# Side-chain replacements in a minibinder against a DUF3791 domain-containing protein

The target is a DUF3791 domain-containing protein from Bacteroidota.

Target sequence: MEREQVGRIRYMVALISEFAKLYGLAPGRAYLYLKRFGGMDYVEEHYEVLHTLSFAEVLSDLSVICQRHGGFLMYDGYAALPRF

Starting binder sequence: SKKKEELIKFIKIVILFIADIIELIIELIEEYIRIEKSGDDSEEAEEKKRLILKEIKEIIEFTKLAIKYMFLAIAQLIEEVIEEEKEEEEEEQ

The two are predicted to dock like this:
């Protein structure tokens, strides 16, 4: 119960930090963006699955989810090599 | 030592997050005050103010949990440092 809440919070903090790094944002700004464009809701809803995936997969999902909700940060596939 | 590294990383992230969050909350409060002082009584202005207050509340609640668990992580690291000092004293004998 409390141990599970610790895991959720630590995961979300780490994810916010990685999202901030991806887009060159201050961590607080990354949090607000994720909150405003449905990213934090997505993470909270799907934690049980997401925390078993790589951050790369989750960050890609968050970028798409936020864009669908009106977000303006774009995951530029040009800067990332295709995965085979 | 892998657990110790993860605790340190979490603590660092929360510390940096707190500094940003304080600044962000101040900016949100300033925006709320700007709308109040503008005299704009439109439905859009009222909705924006309500959303700002909701955001401040949610940021505070999340940050309180992050700080609580950061202090728990710090307490765990302190116990590990104390144990390491005991081991070093024994080895100096």
């Amino acid at each position: 119960m409390e141990r599970e809440q610790v895991g959720r919070i630590r995961y979300m903090v780490a994810l916010i930090s990685e999202f901030a790094k991806l887009y060159g944002l201050a961590p607080g700004r990354a949090y607000l963006y994720l909150k405003r464009f449905g990213g934090m809701d997505y993470v909270e809803e799907h934690y049980e699955v997401l925390h078993t995936l790589s951050f790369a997969e989750v960050l890609s999902d968050l970028s798409v989810i936020c864009q669908r909700h009106g977000g303006f940060l774009m995951y530029d596939g040009y800067a990332a090599l295709p995965r085979f | 030592s892998k657990k110790k590294e993860e605790l340190i990383k979490f603590i660092k992230i929360v510390i940096l997050f707190i500094a940003d969050i304080i600044e962000l909350i101040i900016e949100l409060i300033e925006e709320y005050i700007r709308i109040e002082k503008s005299g704009d009584d439109s439905e859009e202005a009222e909705e924006k103010k309500r959303l700002i207050l909701k955001e401040i509340k949610e940021i505070i609640e999340f940050t309180k949990l992050a700080i609580k668990y950061m202090f728990l992580a710090i307490a765990q690291l302190i116990e590990e440092v104390i144990e390491e000092e005991k081991e070093e004293e024994e080895e100096e004998q």

All structures and binding effects described here are computed, and only experiment could confirm them.

1. The first candidate carries F71L, at a site on the binder's second helix where Phe71 has no lasting contact with the target. Relative to the starting design, this replacement is predicted to make a much poorer binder. The candidate has no reliable bound arrangement, which the contacts do not explain, and the starting design remains the incumbent.

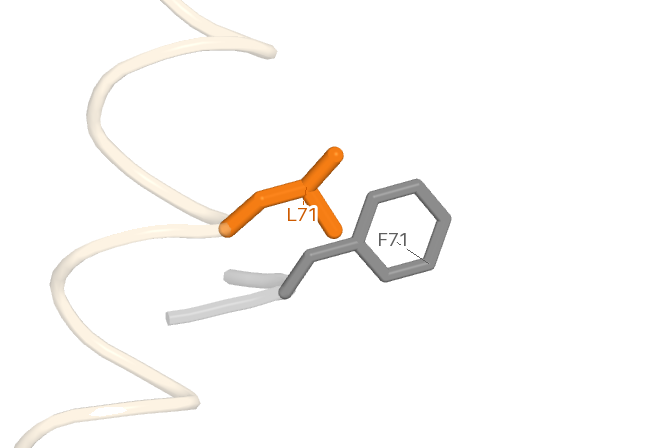
F71L, with the old side chain in gray and the new in orange; target residues would be blue, but none is near enough to draw. Throughout, dashed lines are the polar contacts of just the one model drawn; the text follows the consensus of the predictions, so the two can differ.

2. E6N and A66F are made together. On the binder's first helix, Glu6 grazes target Arg10, while on the second, Ala66 only brushes target Ile9 and Val13. For this binder, the pair is predicted to hinder binding severely and is discarded. No dependable complex emerges, so neither the lost charge nor the added bulk can be singled out.

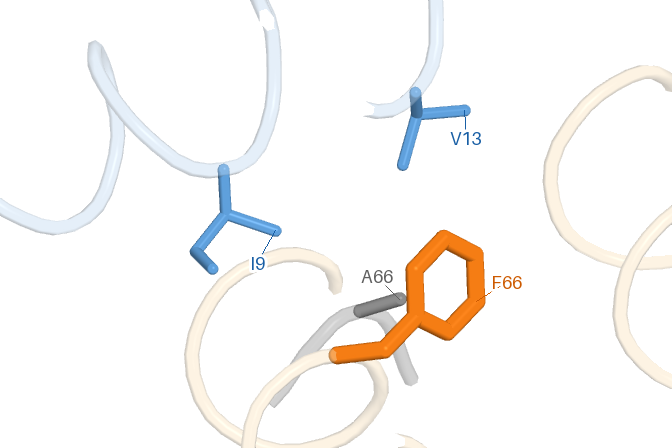
A66F beside target Ile9 and Val13.

3. A66F is now paired with E58R, also on the second helix. Binder Glu58 lies against target Lys35 and forms a salt bridge with it. Following these replacements, the binder is predicted to bind more strongly, and this candidate becomes the incumbent. The binder shifts, placing Phe66 against target Ile9, Met12, Val13, Ile16 and Tyr31, a patch that binder Phe62 occupied at the start. Binder Glu6 gains a salt bridge to target Arg10, while Arg58 rests against target Arg36 despite their like charges. An aromatic ring suits the nonpolar patch, but neither replacement can be credited alone.

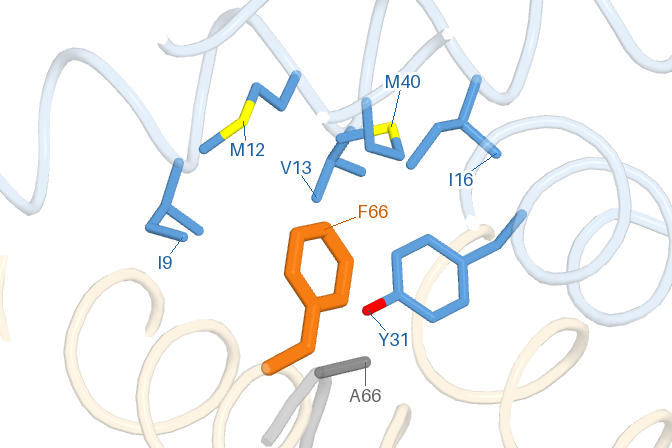
A66F, with the old binder laid onto the new pose, among target Ile9, Met12, Val13, Ile16 and Tyr31.

4. F66E puts an acid in place of the binder ring covering that patch. After this replacement, the binder is expected to hold the target about as tightly as the incumbent does, and Phe66 stays. Glu66 keeps contact with target Ile9 and Tyr31 and hydrogen-bonds to the latter, although it approaches the like-charged target Glu44. That bond and a new salt bridge from binder Lys68 to target Glu2 may offset the lost nonpolar contact.

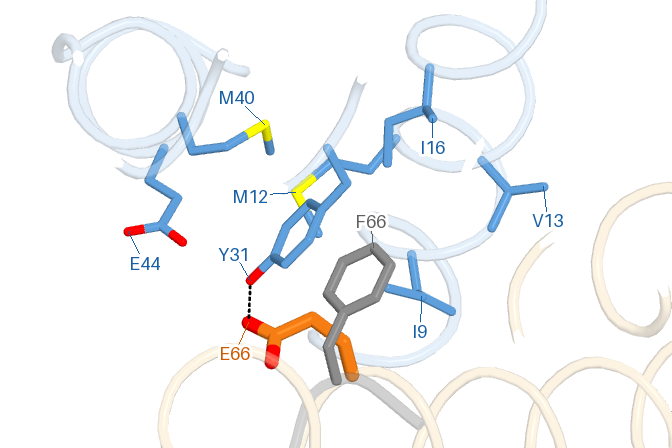
F66E near target Ile9, Met12, Val13, Ile16, Tyr31 and Glu44.

5. I59T alters a second-helix residue that leans on target Leu32. The variant is expected to show binding on par with the incumbent, and it is not adopted. The smaller, more polar threonine scarcely reaches Leu32, suggesting that this contact contributes little.

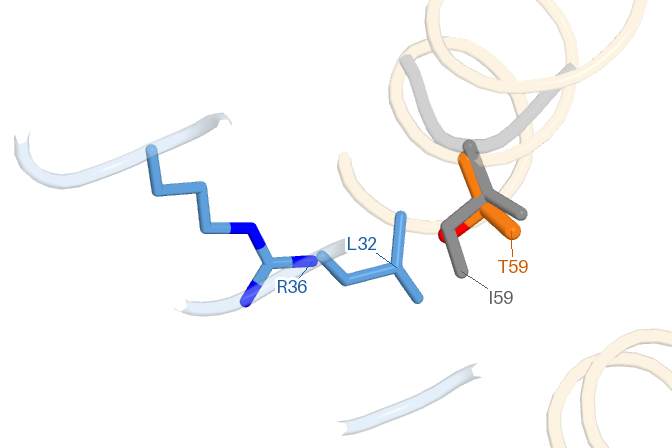
I59T beside target Leu32 and Arg36.

6. F71L is tried again, now alongside Arg58 and Phe66, with binder Phe71 still making no persistent target contact. Relative to the incumbent, it is predicted to make a better binder and is carried forward. Leu71 also stays clear of the target, but binder Tyr69 and Leu72 now meet target Met1, and binder Ala73 meets target Val6. The effect appears indirect, perhaps a reseating of the helix, and the contrast with the first candidate shows its dependence on the surrounding sequence.

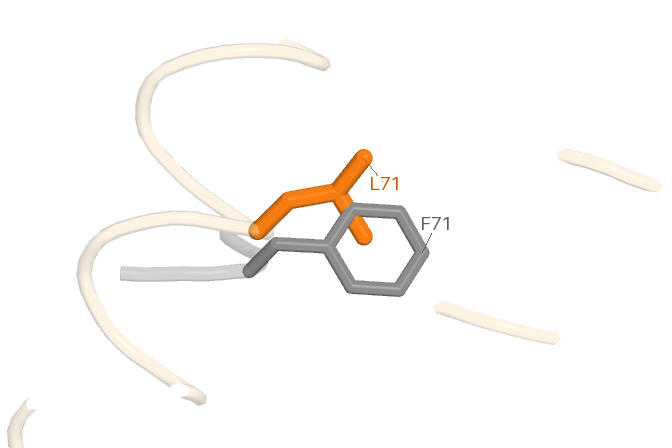
F71L, with no target residue near enough to draw.

7. F17V and D20L change the first helix. Binder Phe17 rests on target Pro27, Gly28 and Tyr31. Binder Asp20 touches target Ala26, hydrogen-bonds to the backbone of Gly28 and Arg29, and forms a salt bridge with Arg29. For this binder, the pair is predicted to hinder binding greatly and is rejected. No trustworthy placement is found. Valine lacks the ring's reach and leucine cannot make aspartate's polar bonds, so either loss could be responsible.

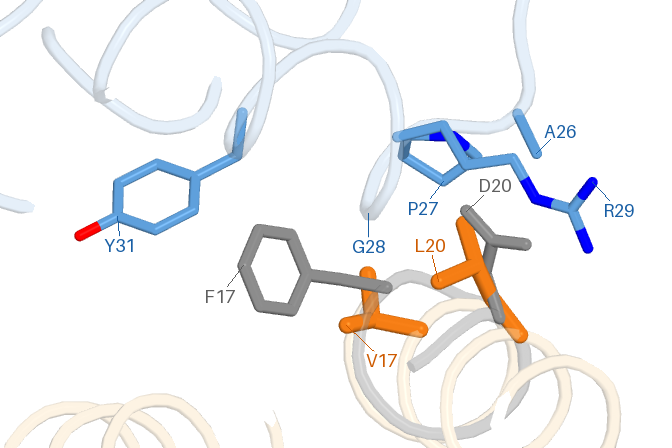
D20L and F17V, with the variant laid onto the earlier pose, near target Ala26, Pro27, Gly28, Arg29 and Tyr31.

8. Y69K replaces a second-helix tyrosine that contacts target Met1 and Ile9. Following this replacement, the binder is expected to bind about as strongly as before, so the incumbent stands. Lys69 reaches the same residues, and binder Glu55 gains a salt bridge to target Arg36. Lysine's long hydrocarbon stem probably substitutes for the ring.

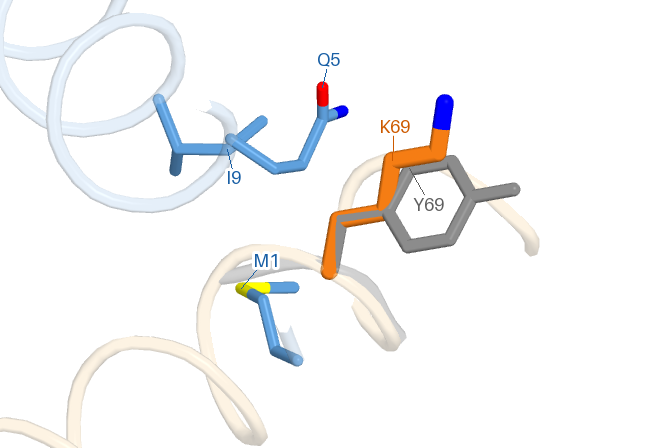
Y69K beside target Met1, Gln5 and Ile9.

9. E55Y and L77Y both fall on the second helix. Binder Glu55 has no stable partner in the incumbent, whereas Leu77 touches target Val6 and Arg10. After these replacements, the binder is predicted to hold the target far more loosely than the incumbent does, and both are dropped. Tyr55 finds no partner, and Tyr77 retains only Arg10. Binder Tyr69 and Leu72 leave target Met1, and the salt bridge from binder Glu6 to target Arg10 disappears. The larger ring at 77 may disturb this end of the interface, though its effect is not isolated.

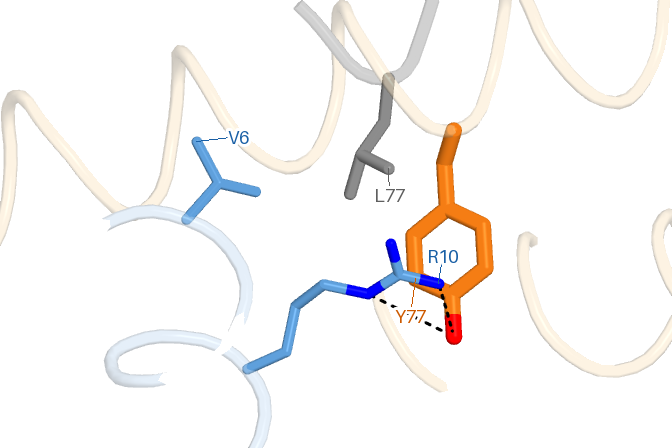
L77Y beside target Val6 and Arg10.

10. L16A and L24Y replace first-helix leucines that make only glancing contact, Leu16 with target Pro27 and Leu24 with target Arg29 and Leu32. The variant is predicted to show much weaker binding than the incumbent and is set aside. Both new residues sit more closely against those partners, yet binder Phe17 loses target Pro27, and binder Asp20 loses its salt bridge and backbone hydrogen bond to target Arg29. Closer packing seems to come at the expense of more valuable interactions.

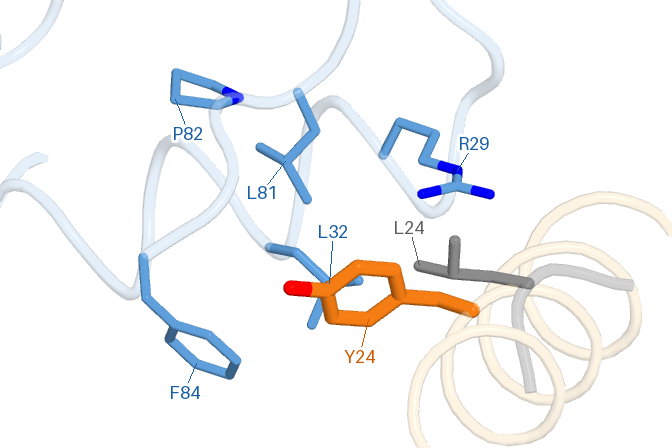
L24Y near target Arg29, Leu32, Leu81, Pro82 and Phe84.

11. F62E changes a second-helix residue that now lies along target Leu32, Lys35 and Arg36, with a backbone hydrogen bond to target Tyr31. Relative to the incumbent, it is predicted to make a better binder and is retained. Glu62 preserves these contacts and adds a salt bridge to Arg36, as does binder Glu55. An acid probably suits this basic surface better than a ring does, and it may ease the repulsion between binder Arg58 and target Arg36.

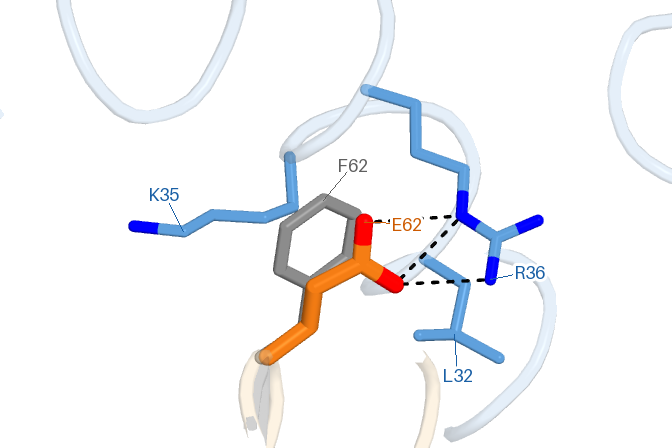
F62E beside target Leu32, Lys35 and Arg36.

12. F10L shrinks a first-helix residue that lies against target Arg10 and Val13. For this binder, it is predicted to be roughly binding-neutral and is not kept. Leu10 holds Val13 but releases Arg10, and binder Leu77 loses target Val6 and Arg10, while binder Glu6 settles closer to Arg10. A smaller hydrophobic side chain appears sufficient here, and the Leu77 contacts seem dispensable.

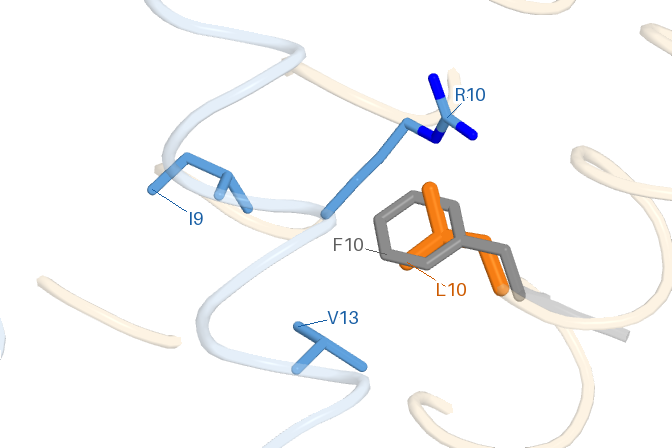
F10L beside target Ile9, Arg10 and Val13.

13. E6Q and E27Q neutralize first-helix acids that form salt bridges, Glu6 with target Arg10 and Glu27 with target Arg29. Following these replacements, the binder is expected to bind about as strongly as before, leaving the incumbent in place. Gln6 hydrogen-bonds to Arg10, whereas Gln27 only skims Arg29. These salt bridges seem to add little, perhaps because water competes for the charges.

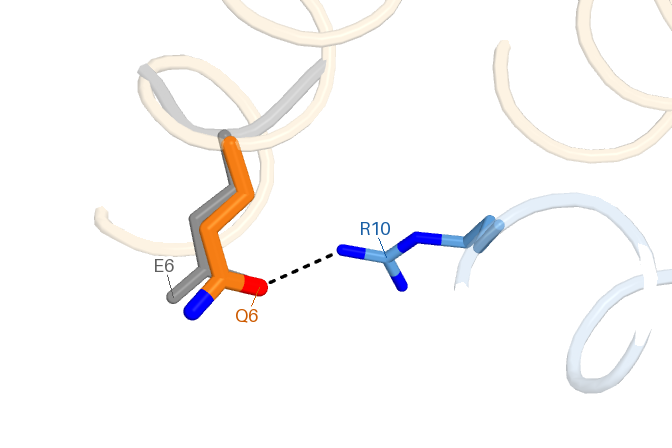
E6Q beside target Arg10.

14. F17Y and F66Q alter a ring on each helix. Binder Phe17 contacts target Pro27, Gly28 and Tyr31, and Phe66 covers target Met12, Val13, Ile16 and Tyr31. After these replacements, the binder is predicted to hold the target much more loosely than the incumbent does, and neither is adopted. Tyr17 keeps the same partners, while Gln66 loses Val13 and Ile16. Lost nonpolar contact could matter, but glutamate was tolerated at 66 in an earlier background, so the added hydroxyl at 17 is also a plausible cause.

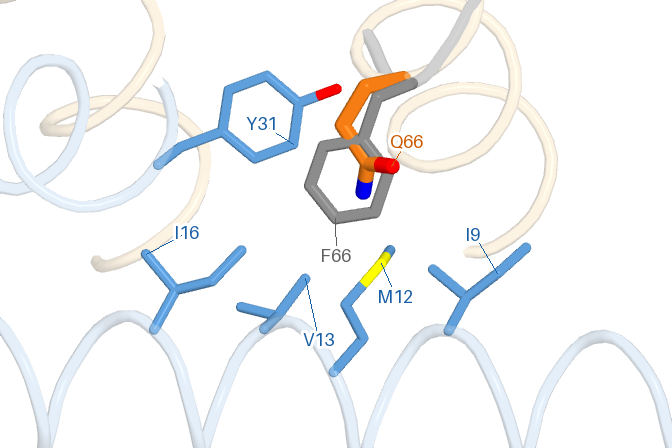
F66Q among target Ile9, Met12, Val13, Ile16 and Tyr31.

15. E27L removes the acid through which binder Glu27 pairs with target Arg29. The variant is expected to show binding on par with the incumbent, which is retained. Leu27 hardly meets Arg29. Together with the glutamine result, this suggests that position 27 needs neither charge nor polarity.

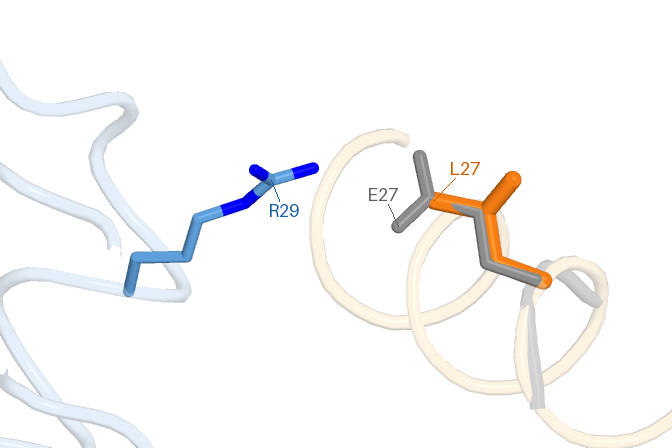
E27L beside target Arg29.

16. I13V trims a first-helix isoleucine in contact with target Val13 and Ser17. Relative to the incumbent, it is predicted to make an essentially equivalent binder and is not carried forward. The valine keeps both partners, so the missing carbon appears unnecessary. Binder Phe10 gains target Ile9, and binder Glu6 loses its salt bridge to target Arg10.

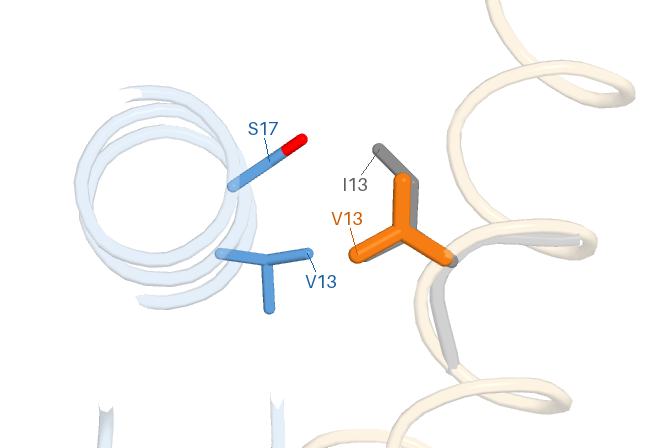
I13V beside target Val13 and Ser17.

17. L16D and I21L are combined on the first helix. Binder Leu16 brushes target Pro27, and Ile21 sits against target Gly28 and Leu32. For this binder, the pair is predicted to hinder binding sharply and is rejected. The new residues keep those partners, but binder Phe17 slides from target Gly28 toward Val13 and Ile16. Binder Ile13 also leaves target Ser17, and binder Asp20 no longer lies against target Arg29. Either replacement may have unsettled the helix.

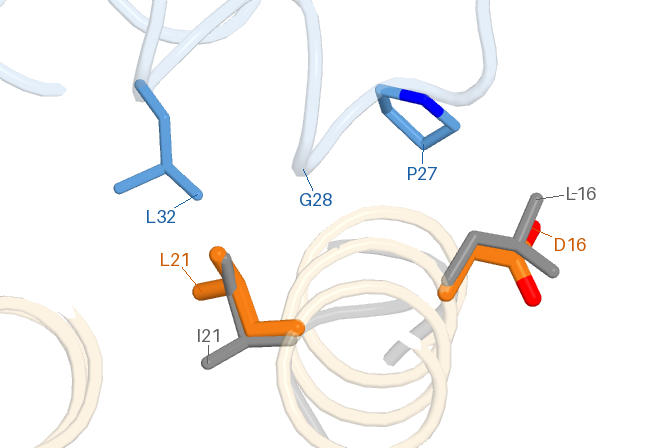
I21L and L16D near target Pro27, Gly28 and Leu32.

18. F17L and I21M change binder residues that share target Gly28, with Phe17 also touching Pro27 and Tyr31, and Ile21 touching Leu32. Following these replacements, the binder is predicted to bind far more weakly, and the incumbent is unchanged. Leu17 exchanges Gly28 for target Ile16, and Met21 extends to Tyr31. Binder Glu62 loses its backbone hydrogen bond to Tyr31 and its packing with target Arg36. The altered shapes may disturb how both helices meet Tyr31, although their effects cannot be separated.

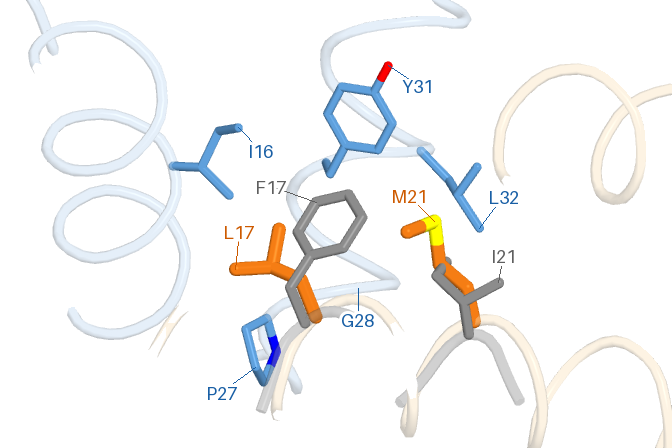
F17L and I21M among target Ile16, Pro27, Gly28, Tyr31 and Leu32.

The best design overall is candidate 11, which carries E58R, F62E, A66F and F71L. It is predicted to bind far better than the starting design, and its interface is modelled with confidence.

Final binder sequence: SKKKEELIKFIKIVILFIADIIELIIELIEEYIRIEKSGDDSEEAEEKKRLILKEIKRIIEETKLFIKYMLLAIAQLIEEVIEEEKEEEEEEQ

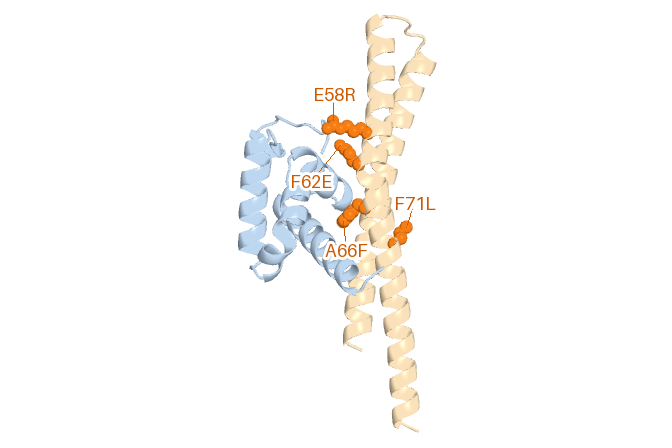
The final complex, with the target in pale blue, the binder in pale orange and side chains that differ from the start as orange spheres.

On the binder's first helix, the predictions favor keeping Phe17, Asp20 and Ile21 around target Pro27 to Leu32, with nonpolar side chains flanking an acid that binds the target backbone and Arg29. Every candidate altering these positions, or Leu16, is predicted to bind much worse, though each carries two replacements. On the second helix, the predictions favor an acid at 62 facing target Arg36 and, in this background, leucine at 71. Phe66, which arrives together with Arg58, covers the nonpolar patch beside target Tyr31, although a hydrogen-bonding glutamate can stand in for it in an earlier design.

Smaller hydrophobic residues appear adequate at binder positions 10 and 13, as do threonine at 59 and lysine at 69, and the charges at 6 and 27 seem optional. The predictions disfavor the combinations that put tyrosine at 24 or at 55 and 77, and more generally those that pull Phe17 and Asp20 from their partners, even when new contacts form elsewhere.